# Tuning a minibinder against Ropporin-1-like protein

The starting design is an 85-residue minibinder that lays its first and third helices against a largely helical surface of Ropporin-1-like protein from Spiralia. All structures and binding effects here are model predictions, and experiments might show something different.

Target sequence, possibly one domain of the protein: MERFQELCRIGNFVGTCEWRHFLAVAASDLCATLAETLKLICELLTSDPEGGPARISFETWLDFYRYLGKLDEISDAHINHVMTYLTFDIASQEGMIMPRNFMHPECPKLNPRD

Starting binder: SSSPESQKVIKSIIDKMATVILPQLDSADSDDDYDRILTLLKNFRNDVEENFGGLFTDDEKRKLKRFFRLFTEFIEEAQERFRAQ

Computed backbone of the complex, before any changes:
């Protein structure tokens, strides 16, 4: 019940149904790792589905990463640490997050699910 | 613990939700449309169990069962909201 209400808020179901956001949230714990989960979310919610690599804004990524962190009890300190590893790529990618950001060798080590 | 094979199937399930089910939800504009989507989802869930059920750990099965139930409930809620307008 509480998870369903949370999914409605994060999926942006108020007013209009945002089915892709709902799918991203509902699928969030099906992947084995946080890195694979974030890669999938990037591909589902991409701002440019026909224009090259899947990518989402930094703000969209942070919202999902914090939501997933609540599910996995990831601390704010851990989130900030992951941000350090992504900062260089984010700057060179005009503030966008791409699936390759989650293929970094350090990304699996930053996943508290492991 | 999960395997690479089971995770590949899980990603395929999510991809099929995104490419087959969700576009029909985007265009649903009748009670019959929602009924057809719910039937399609039920058939898809059954196909997954029949073809890949042995591949999944108990934990993966529980999570997939919850995933499909959550989608069914949310689509039914959307159908009720459609009926109320």
């Amino acid at each position: 019940m509480e998870r369903f209400q949370e999914l409605c808020r994060i999926g942006n179901f108020v007013g209009t149904c945002e089915w892709r956001h709902f799918l991203a949230v509902a699928a969030s714990d099906l992947c084995a790792t946080l890195a694979e989960t974030l890669k999938l979310i990037c591909e589902l919610l991409t701002s440019d589905p026909e224009g090259g690599p899947a990518r989402i804004s930094f703000e969209t990524w942070l919202d999902f990463y914090r939501y997933l962190g609540k599910l996995d009890e990831i601390s704010d300190a851990h989130i900030n640490h992951v941000m350090t590893y992504l900062t260089f790529d984010i700057a060179s990618q005009e503030g966008m997050i791409m699936p390759r950001n989650f293929m970094h060798p350090e990304c699996p080590k930053l996943n508290p699910r492991d | 613990s999960s395997s690479p094979e089971s995770q590949k199937v899980i990603k395929s399930i999510i991809d099929k939700m995104a490419t087959v089910i969700l576009p029909q939800l985007d265009s649903a504009d009748s009670d019959d449309d929602y009924d057809r989507i719910l039937t399609l989802l039920k058939n898809f869930r059954n196909d997954v169990e029949e073809n890949f059920g042995g591949l999944f750990t108990d934990d993966e099965k529980r999570k997939l069962k919850r995933f499909f139930r959550l989608f069914t409930e949310f689509i039914e809620e959307a159908q009720e909201r459609f009926r109320a307008q």

On binder helix 1, Ile14 sits among the target's Leu23, Ala27, Leu30 and Leu40, while the binder's Leu22 and Leu25 meet target Trp19. From helix 3, Phe67 covers target Leu23, Ala26, Ala27 and Leu30, and the binder's Phe71 and Phe74 extend this hydrophobic face toward target Phe22 and Trp19. Around the rim, binder Gln7 hydrogen-bonds to the target backbone at Leu30 and Ala32, and binder Lys11, Asp26 and Arg66 form salt bridges with target Glu36, Arg20 and Asp29, respectively.

Each trial alters the best design so far, called the incumbent. All changes are in the binder.

## Trial 1

Leu70→Glu/Phe71→His leaves the prediction about level, so the starting design remains the incumbent. Leu70 touches target Leu7; glutamate keeps that contact, reaches target Phe22 and forms a salt bridge with target Arg3. Histidine at 71 stays against target Phe22 and Leu23 but lets go of Ala26. The new charge pair brings no net benefit, perhaps because charged groups must shed water to meet.

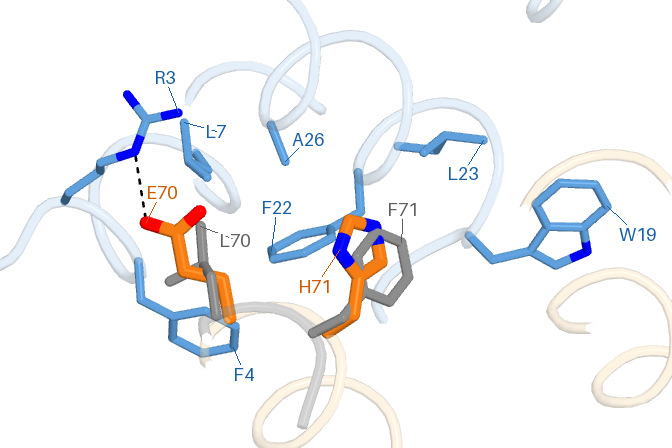
Leu70→Glu/Phe71→His near target Arg3, Leu7, Phe22 and Leu23, with old side chains gray, new ones orange and target residues blue. Dashes in these pictures mark polar contacts in a single prediction; the text follows the consensus of the predictions, so the two can differ.

## Trial 2

Ile14→Val/Leu70→Tyr/Phe71→Met is predicted to be roughly neutral and is not kept. Tyr70 spreads beyond target Leu7 to Arg3, Phe4, Phe22 and Ala26. However, the shorter Val14 loses target Leu30, Met71 loses target Ala26, and the salt bridge from binder Lys11 disappears. Added packing on helix 3 may offset a looser helix 1.

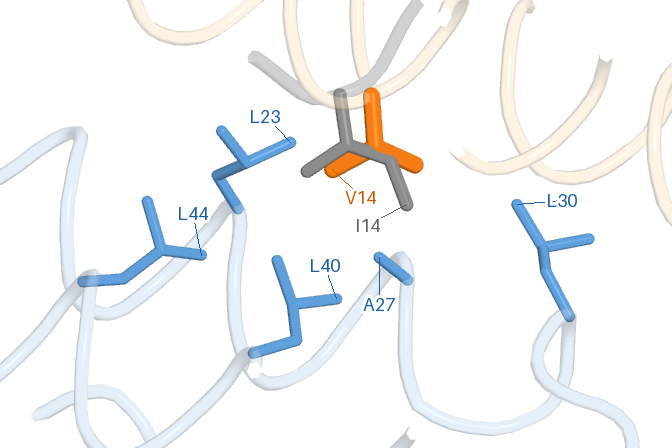
Ile14→Val among target Leu23, Ala27, Leu30 and Leu40.

## Trial 3

Lys11→His/Ile14→Tyr/Arg66→Leu gives a large predicted loss. The variant cannot be placed reliably on the target, so any explanation rests on the old contacts. The changes remove the partners of target Glu36 and Asp29, and tyrosine may be too bulky for the leucine-lined site that holds binder Ile14.

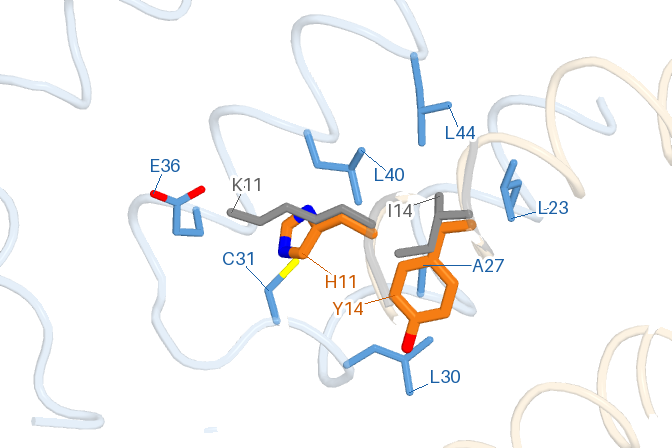
Ile14→Tyr and Lys11→His, laid onto the incumbent's pose, near target Leu23, Leu30, Glu36 and Leu40.

## Trial 4

With Leu22→Tyr/Leu25→Ile, the predicted loss is large, and the binder's position becomes uncertain. Both original leucines lie against target Trp19, and binder Leu22 also meets target Arg20 and Leu23. A long aromatic side chain at 22, or branching closer to the backbone at 25, could spoil the fit around the tryptophan.

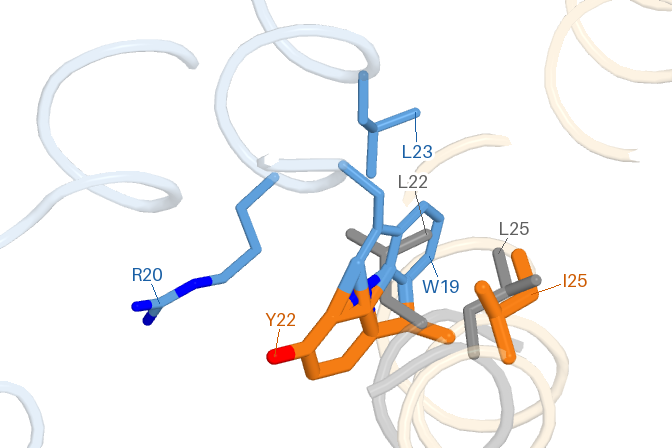
Leu22→Tyr/Leu25→Ile beside target Trp19, Arg20 and Leu23.

## Trial 5

Gln7→Asn/Ile14→Asn/Leu25→Trp also brings a large predicted loss, with no trustworthy arrangement to inspect. Asn14 would put a polar amide among target leucines that offer it no side-chain hydrogen bonds. Asn7 may be too short to reach the target backbone as glutamine does, and Trp25 may crowd target Trp19. Any of these could contribute.

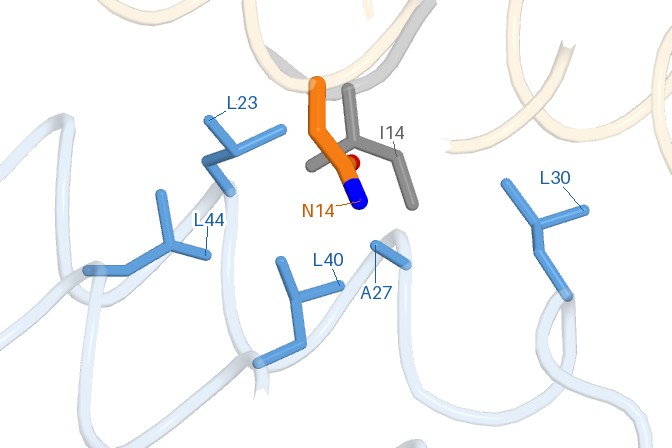
Ile14→Asn, overlaid on the incumbent's pose, among target Leu23, Ala27, Leu30 and Leu40.

## Trial 6

Ala18→Gln/Leu22→Phe/Phe74→Tyr comes out as a predicted loss. Where Ala18 only grazes the target, glutamine rests against its Trp19, Leu23 and Leu44. Tyr74 gains hydrogen bonds to the target backbone at Cys17 and Trp19 while leaving Cys8 and Phe13. Phenylalanine at 22 keeps only target Trp19, binder Leu25 and Ile75 lose that tryptophan, and binder Asp26 trades its salt bridge for a hydrogen bond to it. Disturbed hydrophobic packing plausibly outweighs the new bonds.

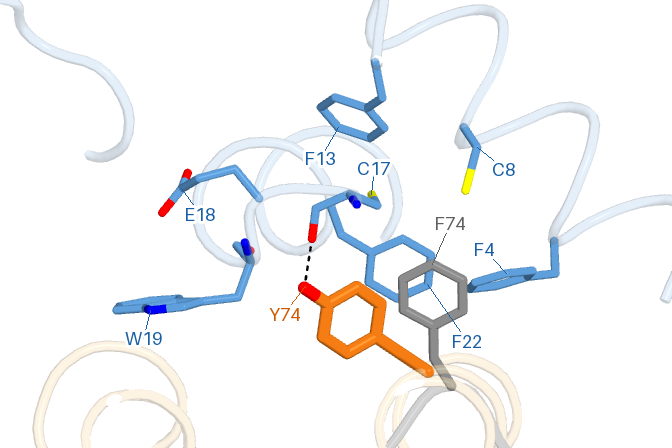
Phe74→Tyr near target Phe4, Cys17, Trp19 and Phe22.

## Trial 7

Ile10→Trp/Ile14→Val/Asp26→Ala produces a large predicted loss and no dependable binding geometry. Val14 appears in the neutral trial 2, which shifts suspicion toward the other changes or the combination. Tryptophan may not fit where binder Ile10 meets target Leu30, and alanine cannot replace the salt bridge to target Arg20.

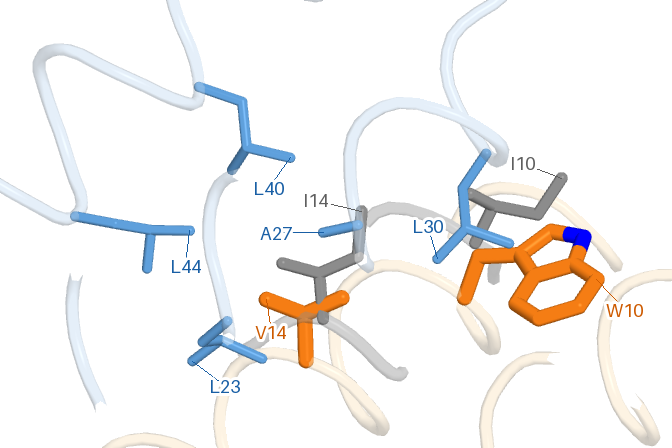
Ile14→Val and Ile10→Trp near target Leu23, Ala27, Leu30 and Leu40.

## Trial 8

For Ile10→Leu/Leu22→Lys, the result is a large predicted loss, with the complex left unresolved. Lysine would bring a positive charge to a spot where leucine touches target Trp19, Leu23 and the positive Arg20. That looks more disruptive than reshaping the side chain next to target Leu30, though neither change is tested alone.

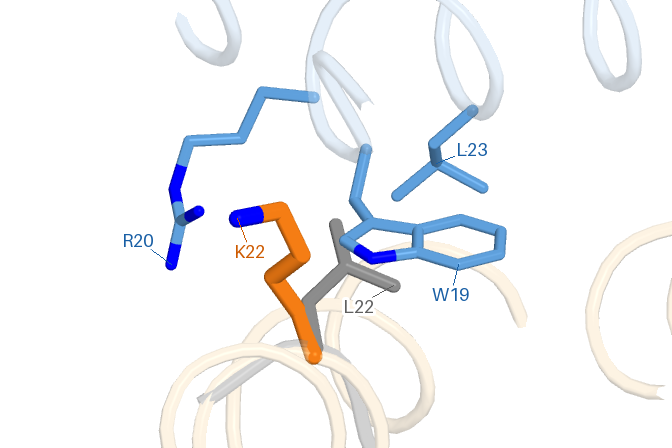
Leu22→Lys, laid onto the incumbent's pose, beside target Trp19, Arg20 and Leu23.

## Trial 9

Asp26→Asn/Phe71→Tyr/Phe74→Tyr leads to a large predicted loss, and the binder finds no convincing placement. Asn26 lacks the charge that pairs with target Arg20. The tyrosines each add a hydroxyl to a ring lying against target Phe22, and burying such groups can be costly without room and a hydrogen-bond partner.

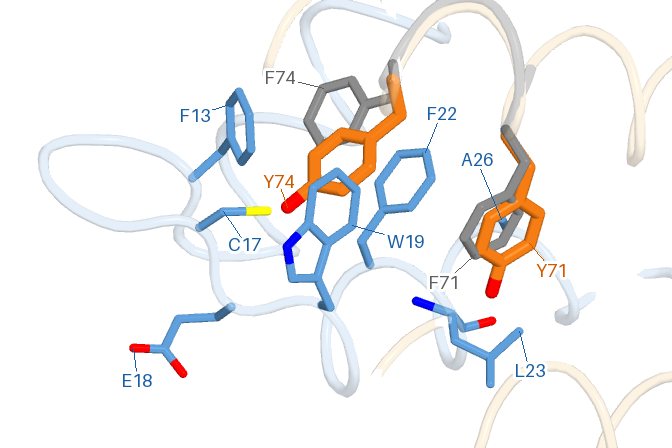
Phe74→Tyr and Phe71→Tyr, overlaid on the incumbent's pose, near target Trp19, Phe22, Leu23 and Ala26.

## Trial 10

Lys8→Ala/Phe71→His delivers a large predicted gain and becomes the incumbent. Position 8 makes no lasting target contact before or after. His71 keeps target Phe22 and Leu23 and gives up Ala26. Elsewhere, binder Pro23 now touches target Trp19 and binder Asp26 hydrogen-bonds to it, while binder Leu22 and Asp26 both release target Arg20. Binder Arg66 also no longer sits near the like charge of target Arg3.

His71 and the new Trp19 contacts also occur in the neutral trial 1, so the contacts do not fully explain the gain. Alanine may stabilize helix 1, or Glu70 may mask a benefit of histidine in that earlier variant.

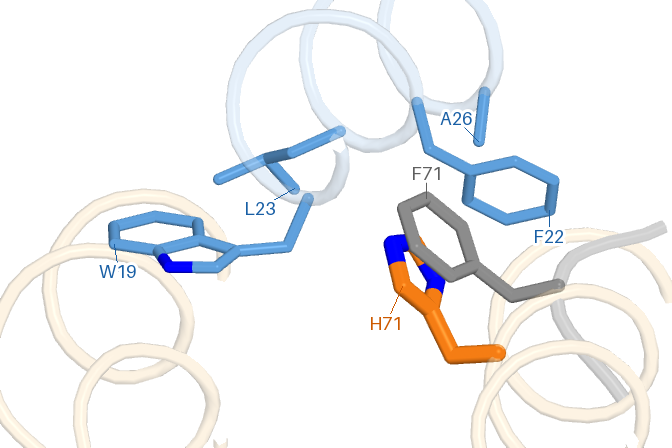
Phe71→His beside target Trp19, Phe22, Leu23 and Ala26.

## Trial 11

Ala18→Glu/Phe67→Leu/Phe74→Leu shows a large predicted loss against the new incumbent, with no reliable docking. Glutamate would place a charge near target Trp19, Leu23 and Leu44. The leucines replace rings that cover the target's Leu23-to-Leu30 patch and its Trp19 and Phe22, and probably fill those spaces less well.

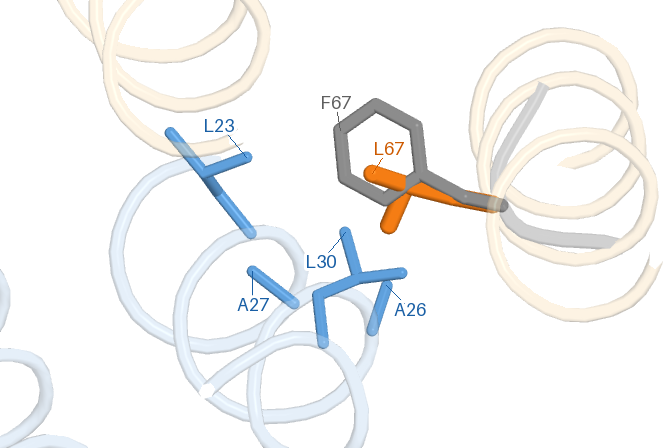
Phe67→Leu, laid onto the incumbent's pose, against target Leu23, Ala26, Ala27 and Leu30.

## Trial 12

Leu64→Arg/Phe67→Met is another large predicted loss, and how the variant sits is unclear. Both original residues touch target Leu30. Arginine brings charge to that nonpolar contact, and methionine replaces a rigid ring with a flexible chain. Together with trial 11, this suggests that binder Phe67 matters, although neither trial isolates it.

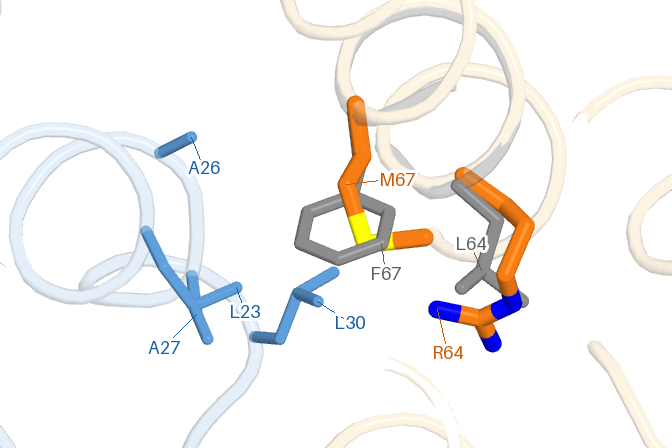
Phe67→Met and Leu64→Arg, overlaid on the incumbent's pose, near target Leu23, Ala26, Ala27 and Leu30.

## Trial 13

Thr57→Ser/Phe74→Tyr/Glu77→Lys earns a predicted gain, and all three changes enter the incumbent. Tyr74 preserves the ring's contacts with target Trp19 and Phe22 and adds a hydrogen bond to the Trp19 backbone. Binder positions 57, in a loop, and 77, on helix 3, have no persistent target contact in either form.

The hydrogen bond is an appealing explanation, but the other changes could act indirectly. Tyr74 also appears in the losses of trials 6 and 9, so any benefit seems to depend on the changes around it.

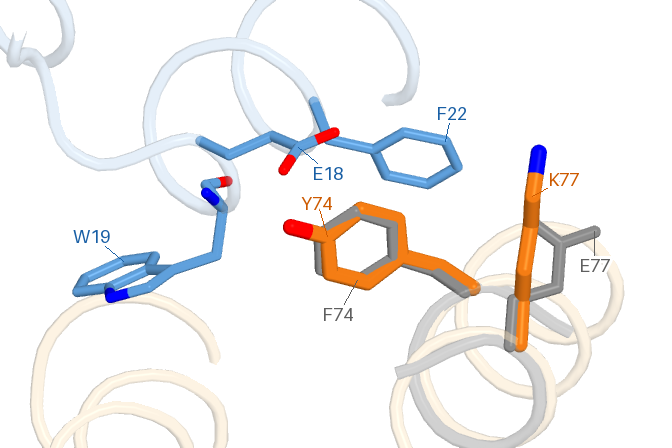
Phe74→Tyr and Glu77→Lys with target Glu18, Trp19 and Phe22.

## Trial 14

Lys63→Arg/Leu70→Phe/Ala78→Ile results in a large predicted loss. Arg63 keeps lysine's hydrogen bond to the backbone of target Asp29 and adds a salt bridge to that residue. Phe70 meets target Phe4 and Phe22 as leucine does, and position 78 still makes no regular contact. Binder Gln7 loses its hydrogen bond to target Leu30, and binder His71 slips off target Leu23. The larger side chains may shift the binder, but these modest differences hardly explain so large a loss.

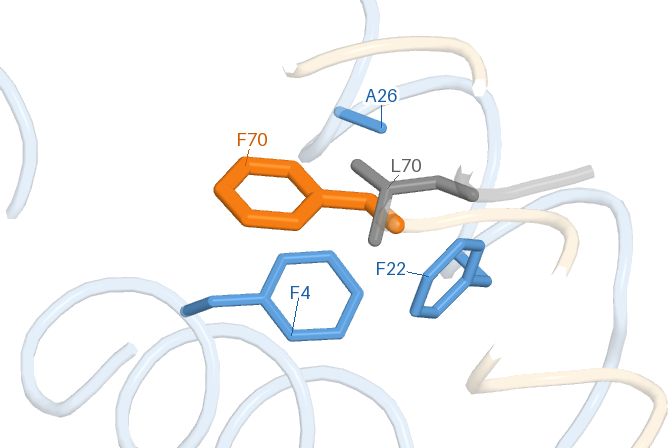
Leu70→Phe near target Phe4, Phe22 and Ala26.

## Trial 15

Leu22→Phe/Lys63→Arg likewise ends in a large predicted loss. Arg63 makes the same contacts with target Asp29 as lysine. Phenylalanine at 22 holds target Trp19 but loses Leu23, as in trial 6, which suggests that leucine bridges those residues better. Arg63 cannot be cleared, however, since both variants carrying it fare badly.

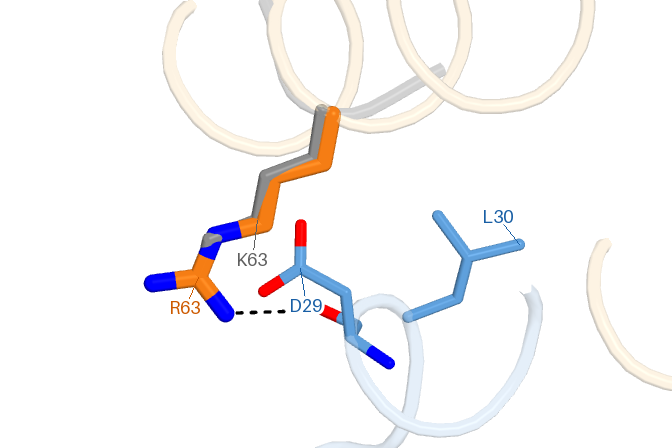
Lys63→Arg beside target Asp29 and Leu30.

## Trial 16

Ile14→Leu/Leu22→Lys registers a large predicted loss and yields no credible complex. As in trial 8, lysine would put a charge beside target Trp19 and Leu23. Leucine at 14 stays hydrophobic, but its different branching may fit less well among target Leu23, Ala27, Leu30 and Leu40.

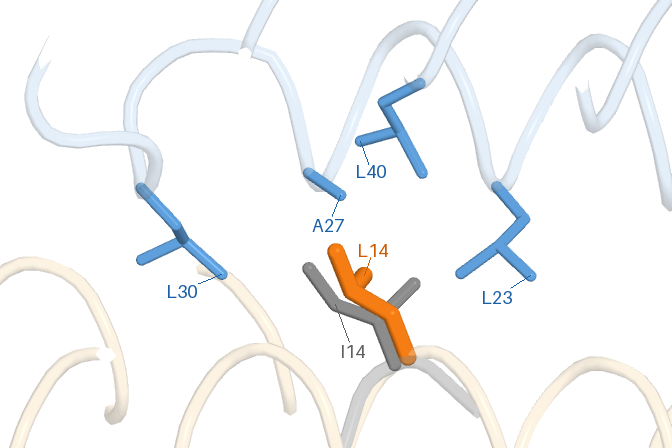
Ile14→Leu, laid onto the incumbent's pose, among target Leu23, Ala27, Leu30 and Leu40.

## The final design

The best design is the incumbent from trial 13, carrying Lys8→Ala/Thr57→Ser/Phe71→His/Phe74→Tyr/Glu77→Lys. It represents a large predicted gain over the start, and its interface is modelled with confidence.

Final binder: SSSPESQAVIKSIIDKMATVILPQLDSADSDDDYDRILTLLKNFRNDVEENFGGLFSDDEKRKLKRFFRLHTEYIEKAQERFRAQ

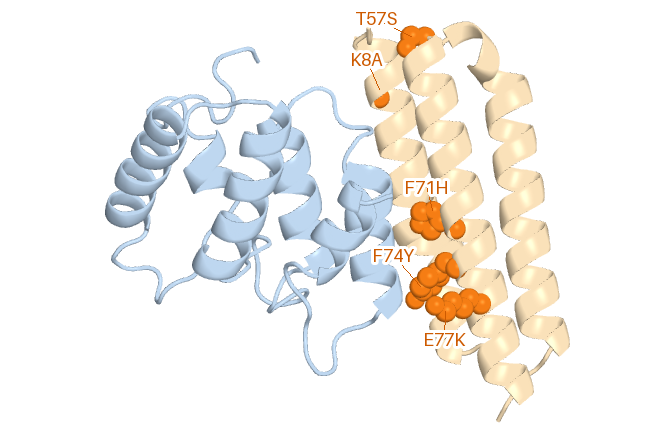
The whole final complex, with the target pale blue, the binder pale orange and side chains that differ from the start as orange spheres.

## What this target wants

The predictions favor a closely fitted hydrophobic core, though every trial combines changes, so preferences at single positions are inferences. Binder Ile14 and Phe67 cover the target's Leu23, Ala27 and Leu30, supported by binder Ile10, Met17 and Leu64. Position 14 appears to suit a compact, branched side chain, with valine tolerated in one combination, and 67 an aromatic ring. Leucine is favored at 22, where it spans target Trp19 and Leu23; every variant replacing it is a predicted loss.

Around target Trp19 and Phe22, the best design uses rings with polar groups, His71 and Tyr74, along with Leu25, Leu70 and a hydrogen bond from Asp26. At the rim, it keeps binder Gln7 and Lys63 bonded to the target's loop backbone, and binder Lys11 paired with target Glu36. Its Ala8, Ser57 and Lys77 accompany the gains without steady contact, so they are worth retaining.

The predictions disfavor variants that put charge at binder positions 18, 22 or 64, bulky aromatics at 10, 14, 22 or 25, or a polar residue at 14. They also give little reason to chase an extra salt bridge or hydrogen bond at the expense of the existing hydrophobic fit.